The target is the putative PTS IIA-like nitrogen-regulatory protein PtsN from Alicyclobacillus.

Target sequence: MTILTRDHVCFLDESVATRTDVIRRMVELAFRLGHVDDVDVAVQAVEHREEEGTTGFGKGIAIPHGKSSAVREAALMFARLAKPVDWNSLDGVPVDTVFLILVPEGAHDEHLRLLSKLARKLMHDDFVSALREANAADQLVDTIRGALEE

Starting binder sequence: EEERRRRRRRRRRRMREILRFIRMFEEKMKKAEEGGGDEEDEDELIDDFLEYVVEQTDDMDVVYAIQMFIYHYLLPREEEEEERRRRRRRRRQ

Predicted structure:
Amino acid sequence: MTILTRDHVCFLDESVATRTDVIRRMVELAFRLGHVDDVDVAVQAVEHREEEGTTGFGKGIAIPHGKSSAVREAALMFARLAKPVDWNSLDGVPVDTVFLILVPEGAHDEHLRLLSKLARKLMHDDFVSALREANAADQLVDTIRGALEE
Amino acid sequence: EEERRRRRRRRRRRMREILRFIRMFEEKMKKAEEGGGDEEDEDELIDDFLEYVVEQTDDMDVVYAIQMFIYHYLLPREEEEEERRRRRRRRRQ
Repeated sequence: MTILTRDHVCFLDESVATRTDVIRRMVELAFRLGHVDDVDVAVQAVEHREEEGTTGFGKGIAIPHGKSSAVREAALMFARLAKPVDWNSLDGVPVDTVFLILVPEGAHDEHLRLLSKLARKLMHDDFVSALREANAADQLVDTIRGALEE
Repeated sequence: EEERRRRRRRRRRRMREILRFIRMFEEKMKKAEEGGGDEEDEDELIDDFLEYVVEQTDDMDVVYAIQMFIYHYLLPREEEEEERRRRRRRRRQ
């Protein structure tokens, strides 16, 4: 799986107002970075997963994810949203922090461990607070990679 | 129609797997509470259980569902602990 770099971090402005718009913008970035061969197919995979149940974790954070033949190699993308977006999260809090996980068909256990570790870290207020306090791509990369490498 | 049937079977299998893991988790937490474990022991138990789940399934949706269940299982317990601390502070008055 590709480790998160500053190129995988984006800041989406107020014009990005829906969950679908957020997902598409993040998949488009993954396409530009070479992780995705077909934006529409990859977006469809992530949206089909969302139809099974919200990926809004809580506390303004979502972890949309999808497995697709359109994904060349596993990727972790991050977005900070200027305007919080409704994700139908269980705690009712709109999302401003998004981790997108894209997985190729036939991917092995490392992506499962990544998802599990990320979600587990998000249960701890110290990590969530550190994410909220980070204002730049480099800070976000350091915070996220530090947590995932532990 | 065949694809629709495939999706329904996958969904049912996924739900059974999730419920099995939930029952296992609740049993482990109950035993830990009976043993008088502390917060550090609880974190280790959760980490060990999640490692077990990742070893038993290749389905991201199962893993994520268990993570979301655990997170929301812990929230009411934290609220109860905060209420106890508020009561202690009031006694100082």

All structures and binding effects described here are computed predictions, and none has been measured.

## Candidate 1: D61E

Binder residue D61, in helix 3, forms a salt bridge with target R49 and a hydrogen bond with target H65. Predicted affinity falls sharply with D61E, and the starting design remains the parent sequence. Glutamate keeps both interactions, but binder Y64 loses contact with target F57, and binder Q67 with target M123. The longer side chain may shift the helix enough to loosen this packing.

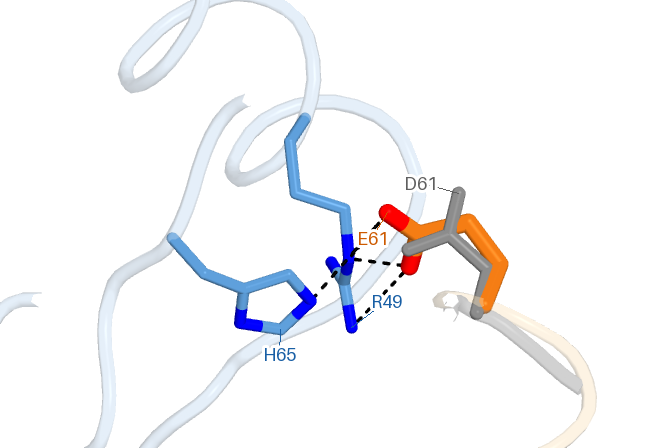
D61E beside target R49 and H65, with the old side chain gray, the new one orange and target residues blue. Dashes in these pictures mark polar contacts in a single prediction; some don't hold up in repeat predictions, and the text doesn't count them.

## Candidate 2: D59Y

D59 lies in the binder loop before helix 3 and only grazes target L112. D59Y is predicted to be very harmful and is discarded. No reliable binding arrangement emerges. A bulky ring may fit this turn poorly, although the original contact offers little explanation.

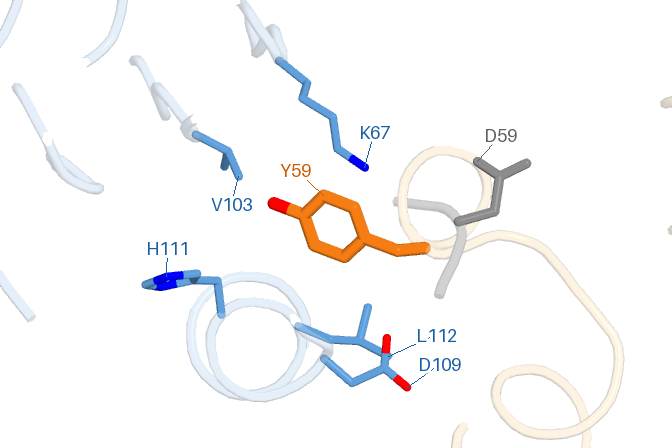
D59Y with target K67, V103, D109, H111 and L112.

## Candidate 3: Y64K+M68L

In binder helix 3, Y64 lies against target T55, F57, I63, H65 and L115 and hydrogen-bonds to the T55 backbone, while M68 touches target L90. Together the substitutions lower predicted affinity steeply and are rejected. The binder cannot be placed with confidence. Putting a charge into the largely nonpolar site of Y64 is a plausible cause, though neither change is tested alone.

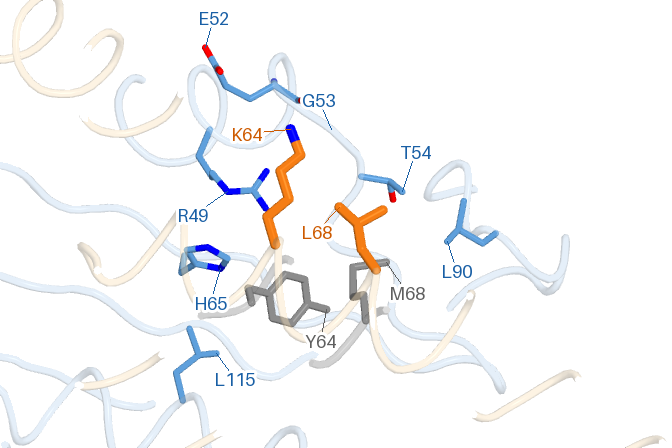
Y64K+M68L overlaid on the parent pose, with target R49, E52, G53, T54, H65, L90 and L115.

## Candidate 4: I46W+D61W+Y71E

Binder I46, in helix 2, rests against target R120. In helix 3, D61 pairs with target R49 and H65, and Y71 contacts target F57, K59 and M123. The combination is predicted to be strongly harmful, so the parent sequence stands. The modelled complex is uncertain, and crowding by either tryptophan or loss of the ring at position 71 could be responsible.

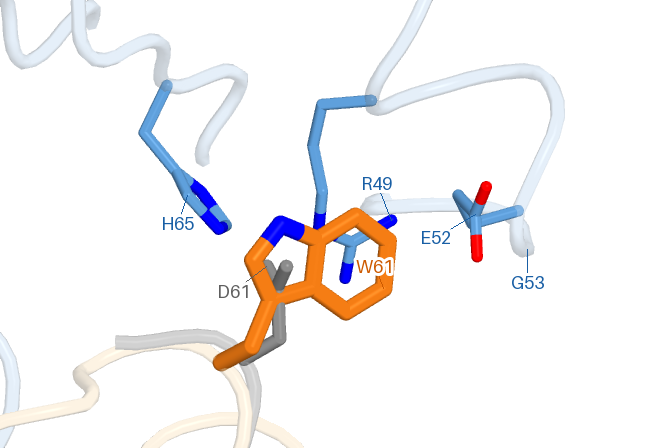
D61W overlaid on the parent pose, with target R49, E52, G53 and H65.

## Candidate 5: D43S

D43, in binder helix 2, makes a salt bridge with target R120. With serine here, predicted affinity falls by a wide margin, and the substitution is dropped. S43 still hydrogen-bonds to R120, and binder V63 gains target L112, but binder Y64 and Q67 lose target F57 and M123, respectively. A neutral hydroxyl probably holds the arginine less firmly than a carboxylate does.

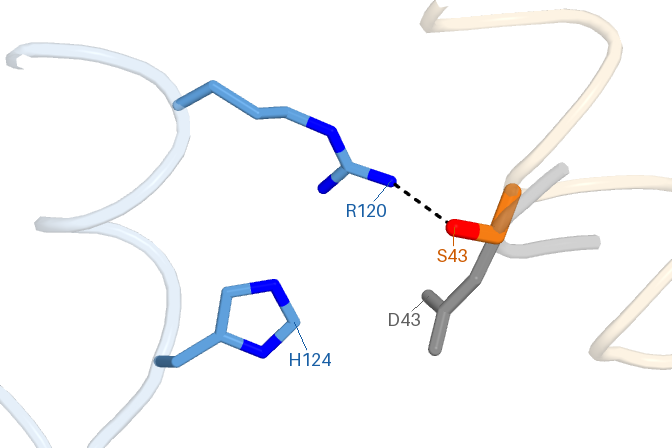
D43S with target R120 and H124.

## Candidate 6: E55D

Binder E55, in helix 2, makes only marginal contact with target R113. Shortening it to aspartate is predicted to be harmless but brings no clear gain, and the parent sequence is retained. D55 forms a salt bridge with R113. This may add little because binder E51 already pairs with that arginine.

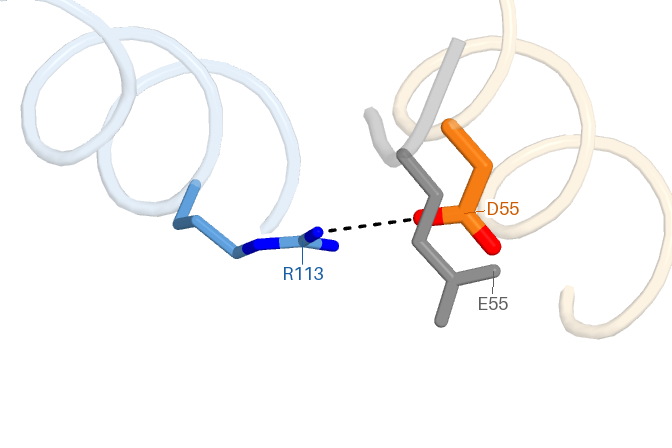
E55D with target R113.

## Candidate 7: V54L

V54, in binder helix 2, sits against target L112 and R113. Predicted affinity rises with V54L, and this candidate becomes the parent sequence. Leucine keeps those neighbors and also reaches target S116, while binder V63 gains contact with L112. The larger aliphatic side chain likely fills the space against this target helix more completely.

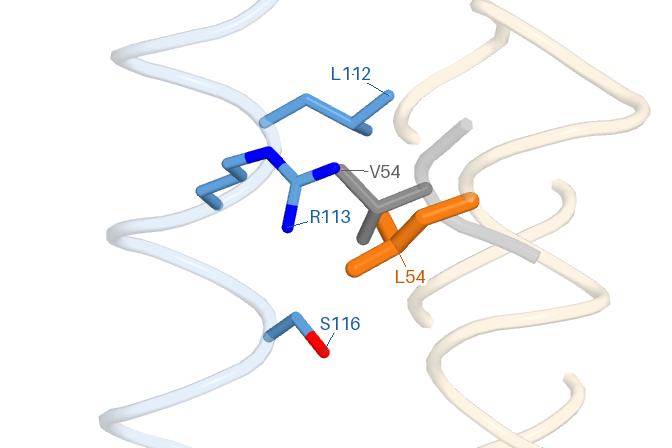
V54L with target L112, R113 and S116.

## Candidate 8: E51D+Y71E

Binder E51, in helix 2, is salt-bridged to target R113, and Y71, in helix 3, lies against target F57, K59 and M123. The pair causes a large drop in predicted affinity and is not kept. No dependable pose is found. Y71E also appears in candidate 4, which suggests that a carboxylate is ill suited to F57 and M123, but shortening E51 may contribute.

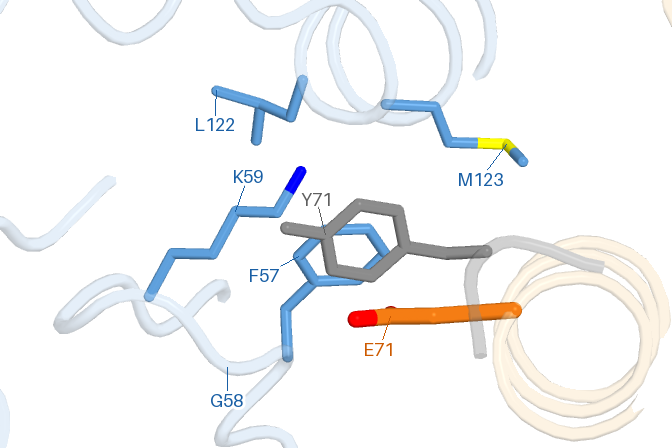
Y71E with target F57, G58, K59, L122 and M123.

## Candidate 9: Y64F

Y64F removes the hydroxyl from the binder tyrosine that hydrogen-bonds to the target T55 backbone and nestles among nearby side chains. Predicted affinity is essentially unchanged, and the parent sequence keeps its tyrosine. F64 loses the hydrogen bond but still contacts target T55, F57, I63, H65 and L115. The ring therefore seems to matter more than the hydroxyl, consistent with the result for the lysine-bearing candidate 3.

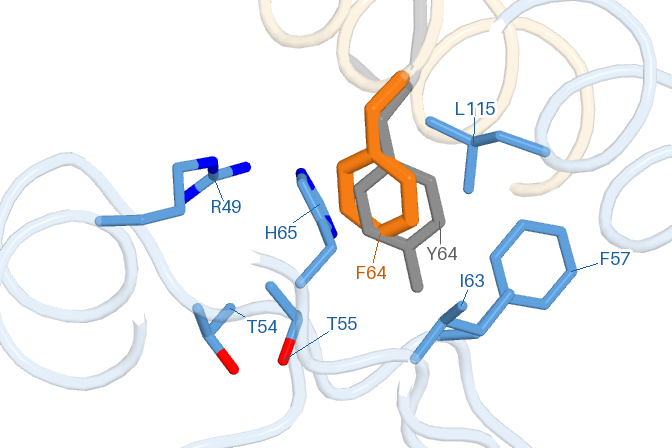
Y64F with target R49, T54, T55, F57, I63, H65 and L115.

## Candidate 10: D58P

D58, in the binder loop between helices 2 and 3, brushes target L112. Proline here is predicted to be highly harmful and is not adopted. The binder takes a different pose, in which P58 lightly touches target H108. The rigid proline backbone may alter the turn that positions the two helices.

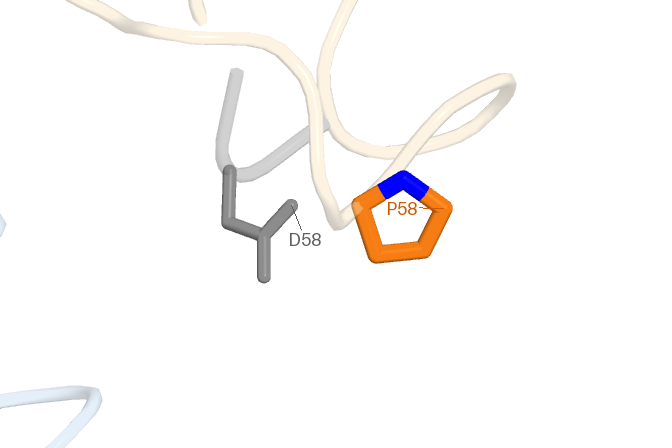
D58P with the parent binder overlaid on the new pose, and no target residue near enough to be drawn.

## Candidate 11: L54V+D61N+M68K

Binder L54 contacts target L112, R113 and S116, D61 engages target R49 and H65, and M68 now touches target F57 as well as L90. Predicted affinity falls heavily when all three are replaced, and the parent sequence is unchanged. The binder's position becomes uncertain. L54V undoes an earlier gain, and M68K brings a charge to nonpolar neighbors, but the share of each substitution is unresolved.

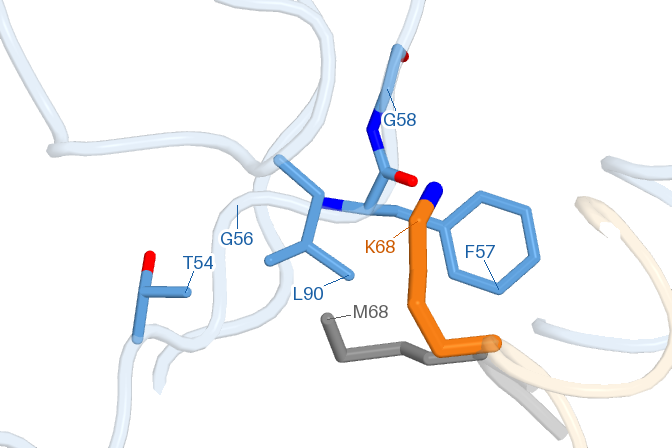
M68K overlaid on the parent pose, with target T54, G56, F57, G58 and L90.

## Candidate 12: D61N+M68L

In binder helix 3, D61 again starts out paired with target R49 and H65, and M68 against target F57 and L90. This combination is predicted to be helpful and becomes the parent sequence. N61 hydrogen-bonds to R49, giving up the salt bridge and the bond to H65, while L68 retains F57 but not L90. Binder R11 also settles against target E52.

These contacts do not readily explain the gain, and neither substitution can be credited alone. Their success here does suggest that the other changes drive the losses in candidates 3 and 11.

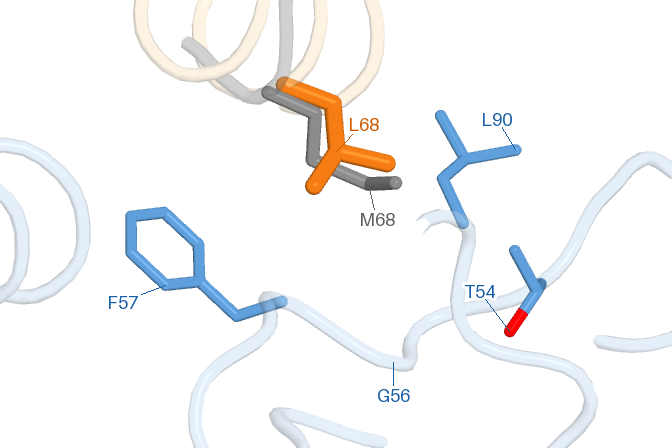
M68L with target T54, G56, F57 and L90.

## Candidate 13: D59N

D59N neutralizes the binder loop aspartate that skims target L112. It is predicted to be harmless, with no evident benefit, and is not carried forward. N59 stays at the edge of L112. Elsewhere, small changes appear to cancel: binder D43 gains a hydrogen bond to target H124, for example, while binder V63 loses target S116. Alongside D59Y, this suggests that size or shape matters more than charge at this position.

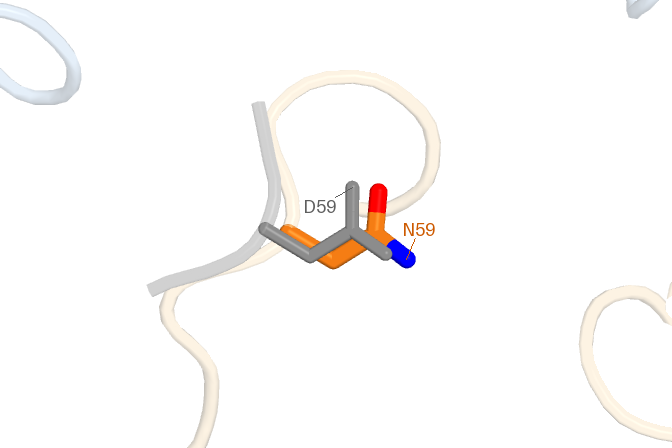
D59N, with no target residue near enough to be drawn.

## Candidate 14: M60W+Q67L+Y71F

All three sites lie in binder helix 3. M60 contacts target H65, V103, L112 and L115; Q67 hydrogen-bonds to target S116 and touches A119 and M123; and Y71 lies against target F57, K59 and M123, hydrogen-bonding to K59. Predicted affinity rises, and the candidate becomes the parent sequence.

W60 keeps the methionine's neighbors and extends to target I101 and H111. L67 and F71 preserve their packing without the hydrogen bonds, and F71 adds target G58. Greater nonpolar burial probably outweighs the lost polar interactions, although the individual contributions are unknown.

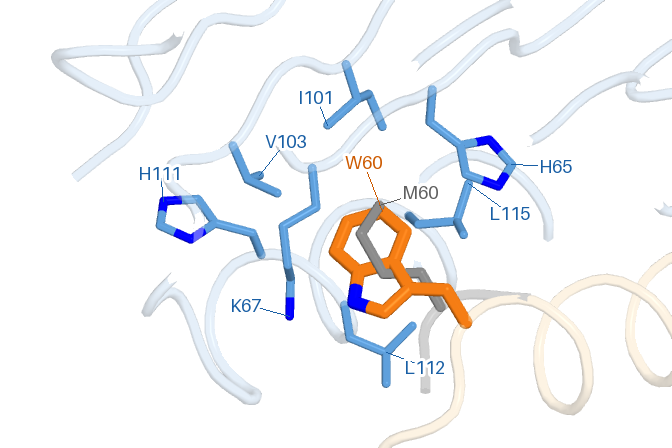
M60W with target H65, K67, I101, V103, H111, L112 and L115.

## Candidate 15: L50K+T57I

Binder L50, in helix 2, rests against target R120, and T57, in the following loop, has slight contact with target L112. The substitutions are predicted to be severely harmful and are rejected. No trustworthy complex is obtained. Lysine may be repelled by R120, or isoleucine may disturb the loop.

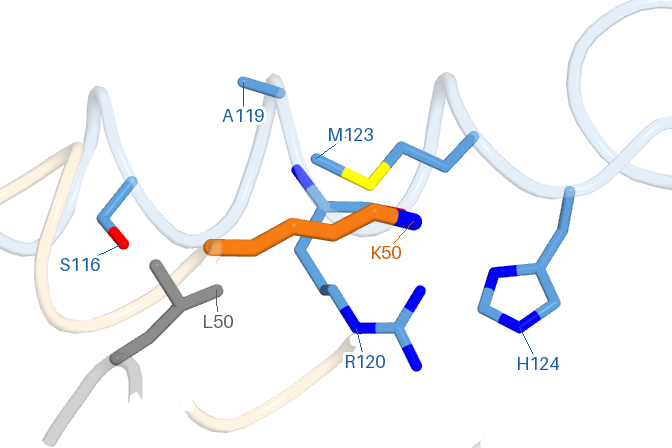
L50K overlaid on the parent pose, with target S116, A119, R120, M123 and H124.

## Final design and target preferences

The best design is candidate 14, carrying V54L+M60W+D61N+Q67L+M68L+Y71F. Its predicted affinity is far above that of the starting design, and its interface is modelled with confidence.

Final binder sequence: EEERRRRRRRRRRRMREILRFIRMFEEKMKKAEEGGGDEEDEDELIDDFLEYVLEQTDDWNVVYAILLFIFHYLLPREEEEEERRRRRRRRRQ

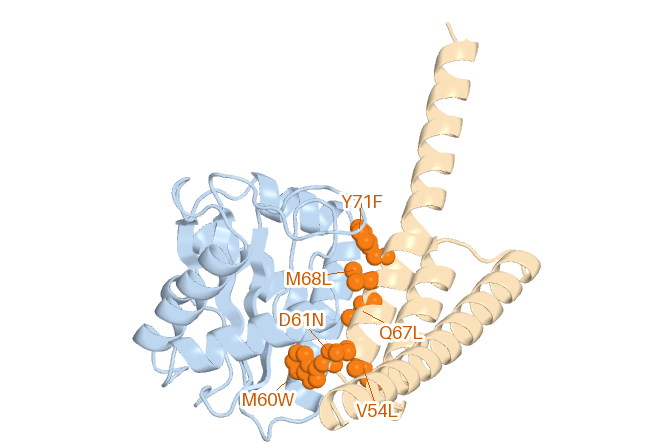
The final complex, with the target pale blue, the binder pale orange and side chains that differ from the start as orange spheres.

The predictions favor a nonpolar face on binder helix 3. Tryptophan at 60 reaches toward target I101, V103 and L115, and either tyrosine or phenylalanine at 64 fits among target F57, I63 and H65. Leucines at 67 and 68 and phenylalanine at 71 cover target F57, A119 and M123, though these choices, like W60, are supported only in combination. In helix 2, leucine is favored over valine at 54, beside target L112 and S116.

Around this core, the favored design keeps complementary polar groups: binder D43 and D47 against target R120, E51 against target R113, R11 and R14 against target E52, and N61 against target R49. Of the salt bridges, that of D43 has the most direct support, whereas an extra one from position 55 brings no clear predicted benefit.

The predictions argue against serine at binder position 43, glutamate at 61, proline at 58 and tyrosine at 59. Less directly, since the evidence comes from combined substitutions, they also disfavor charged side chains at the packing positions 50, 64, 68 and 71.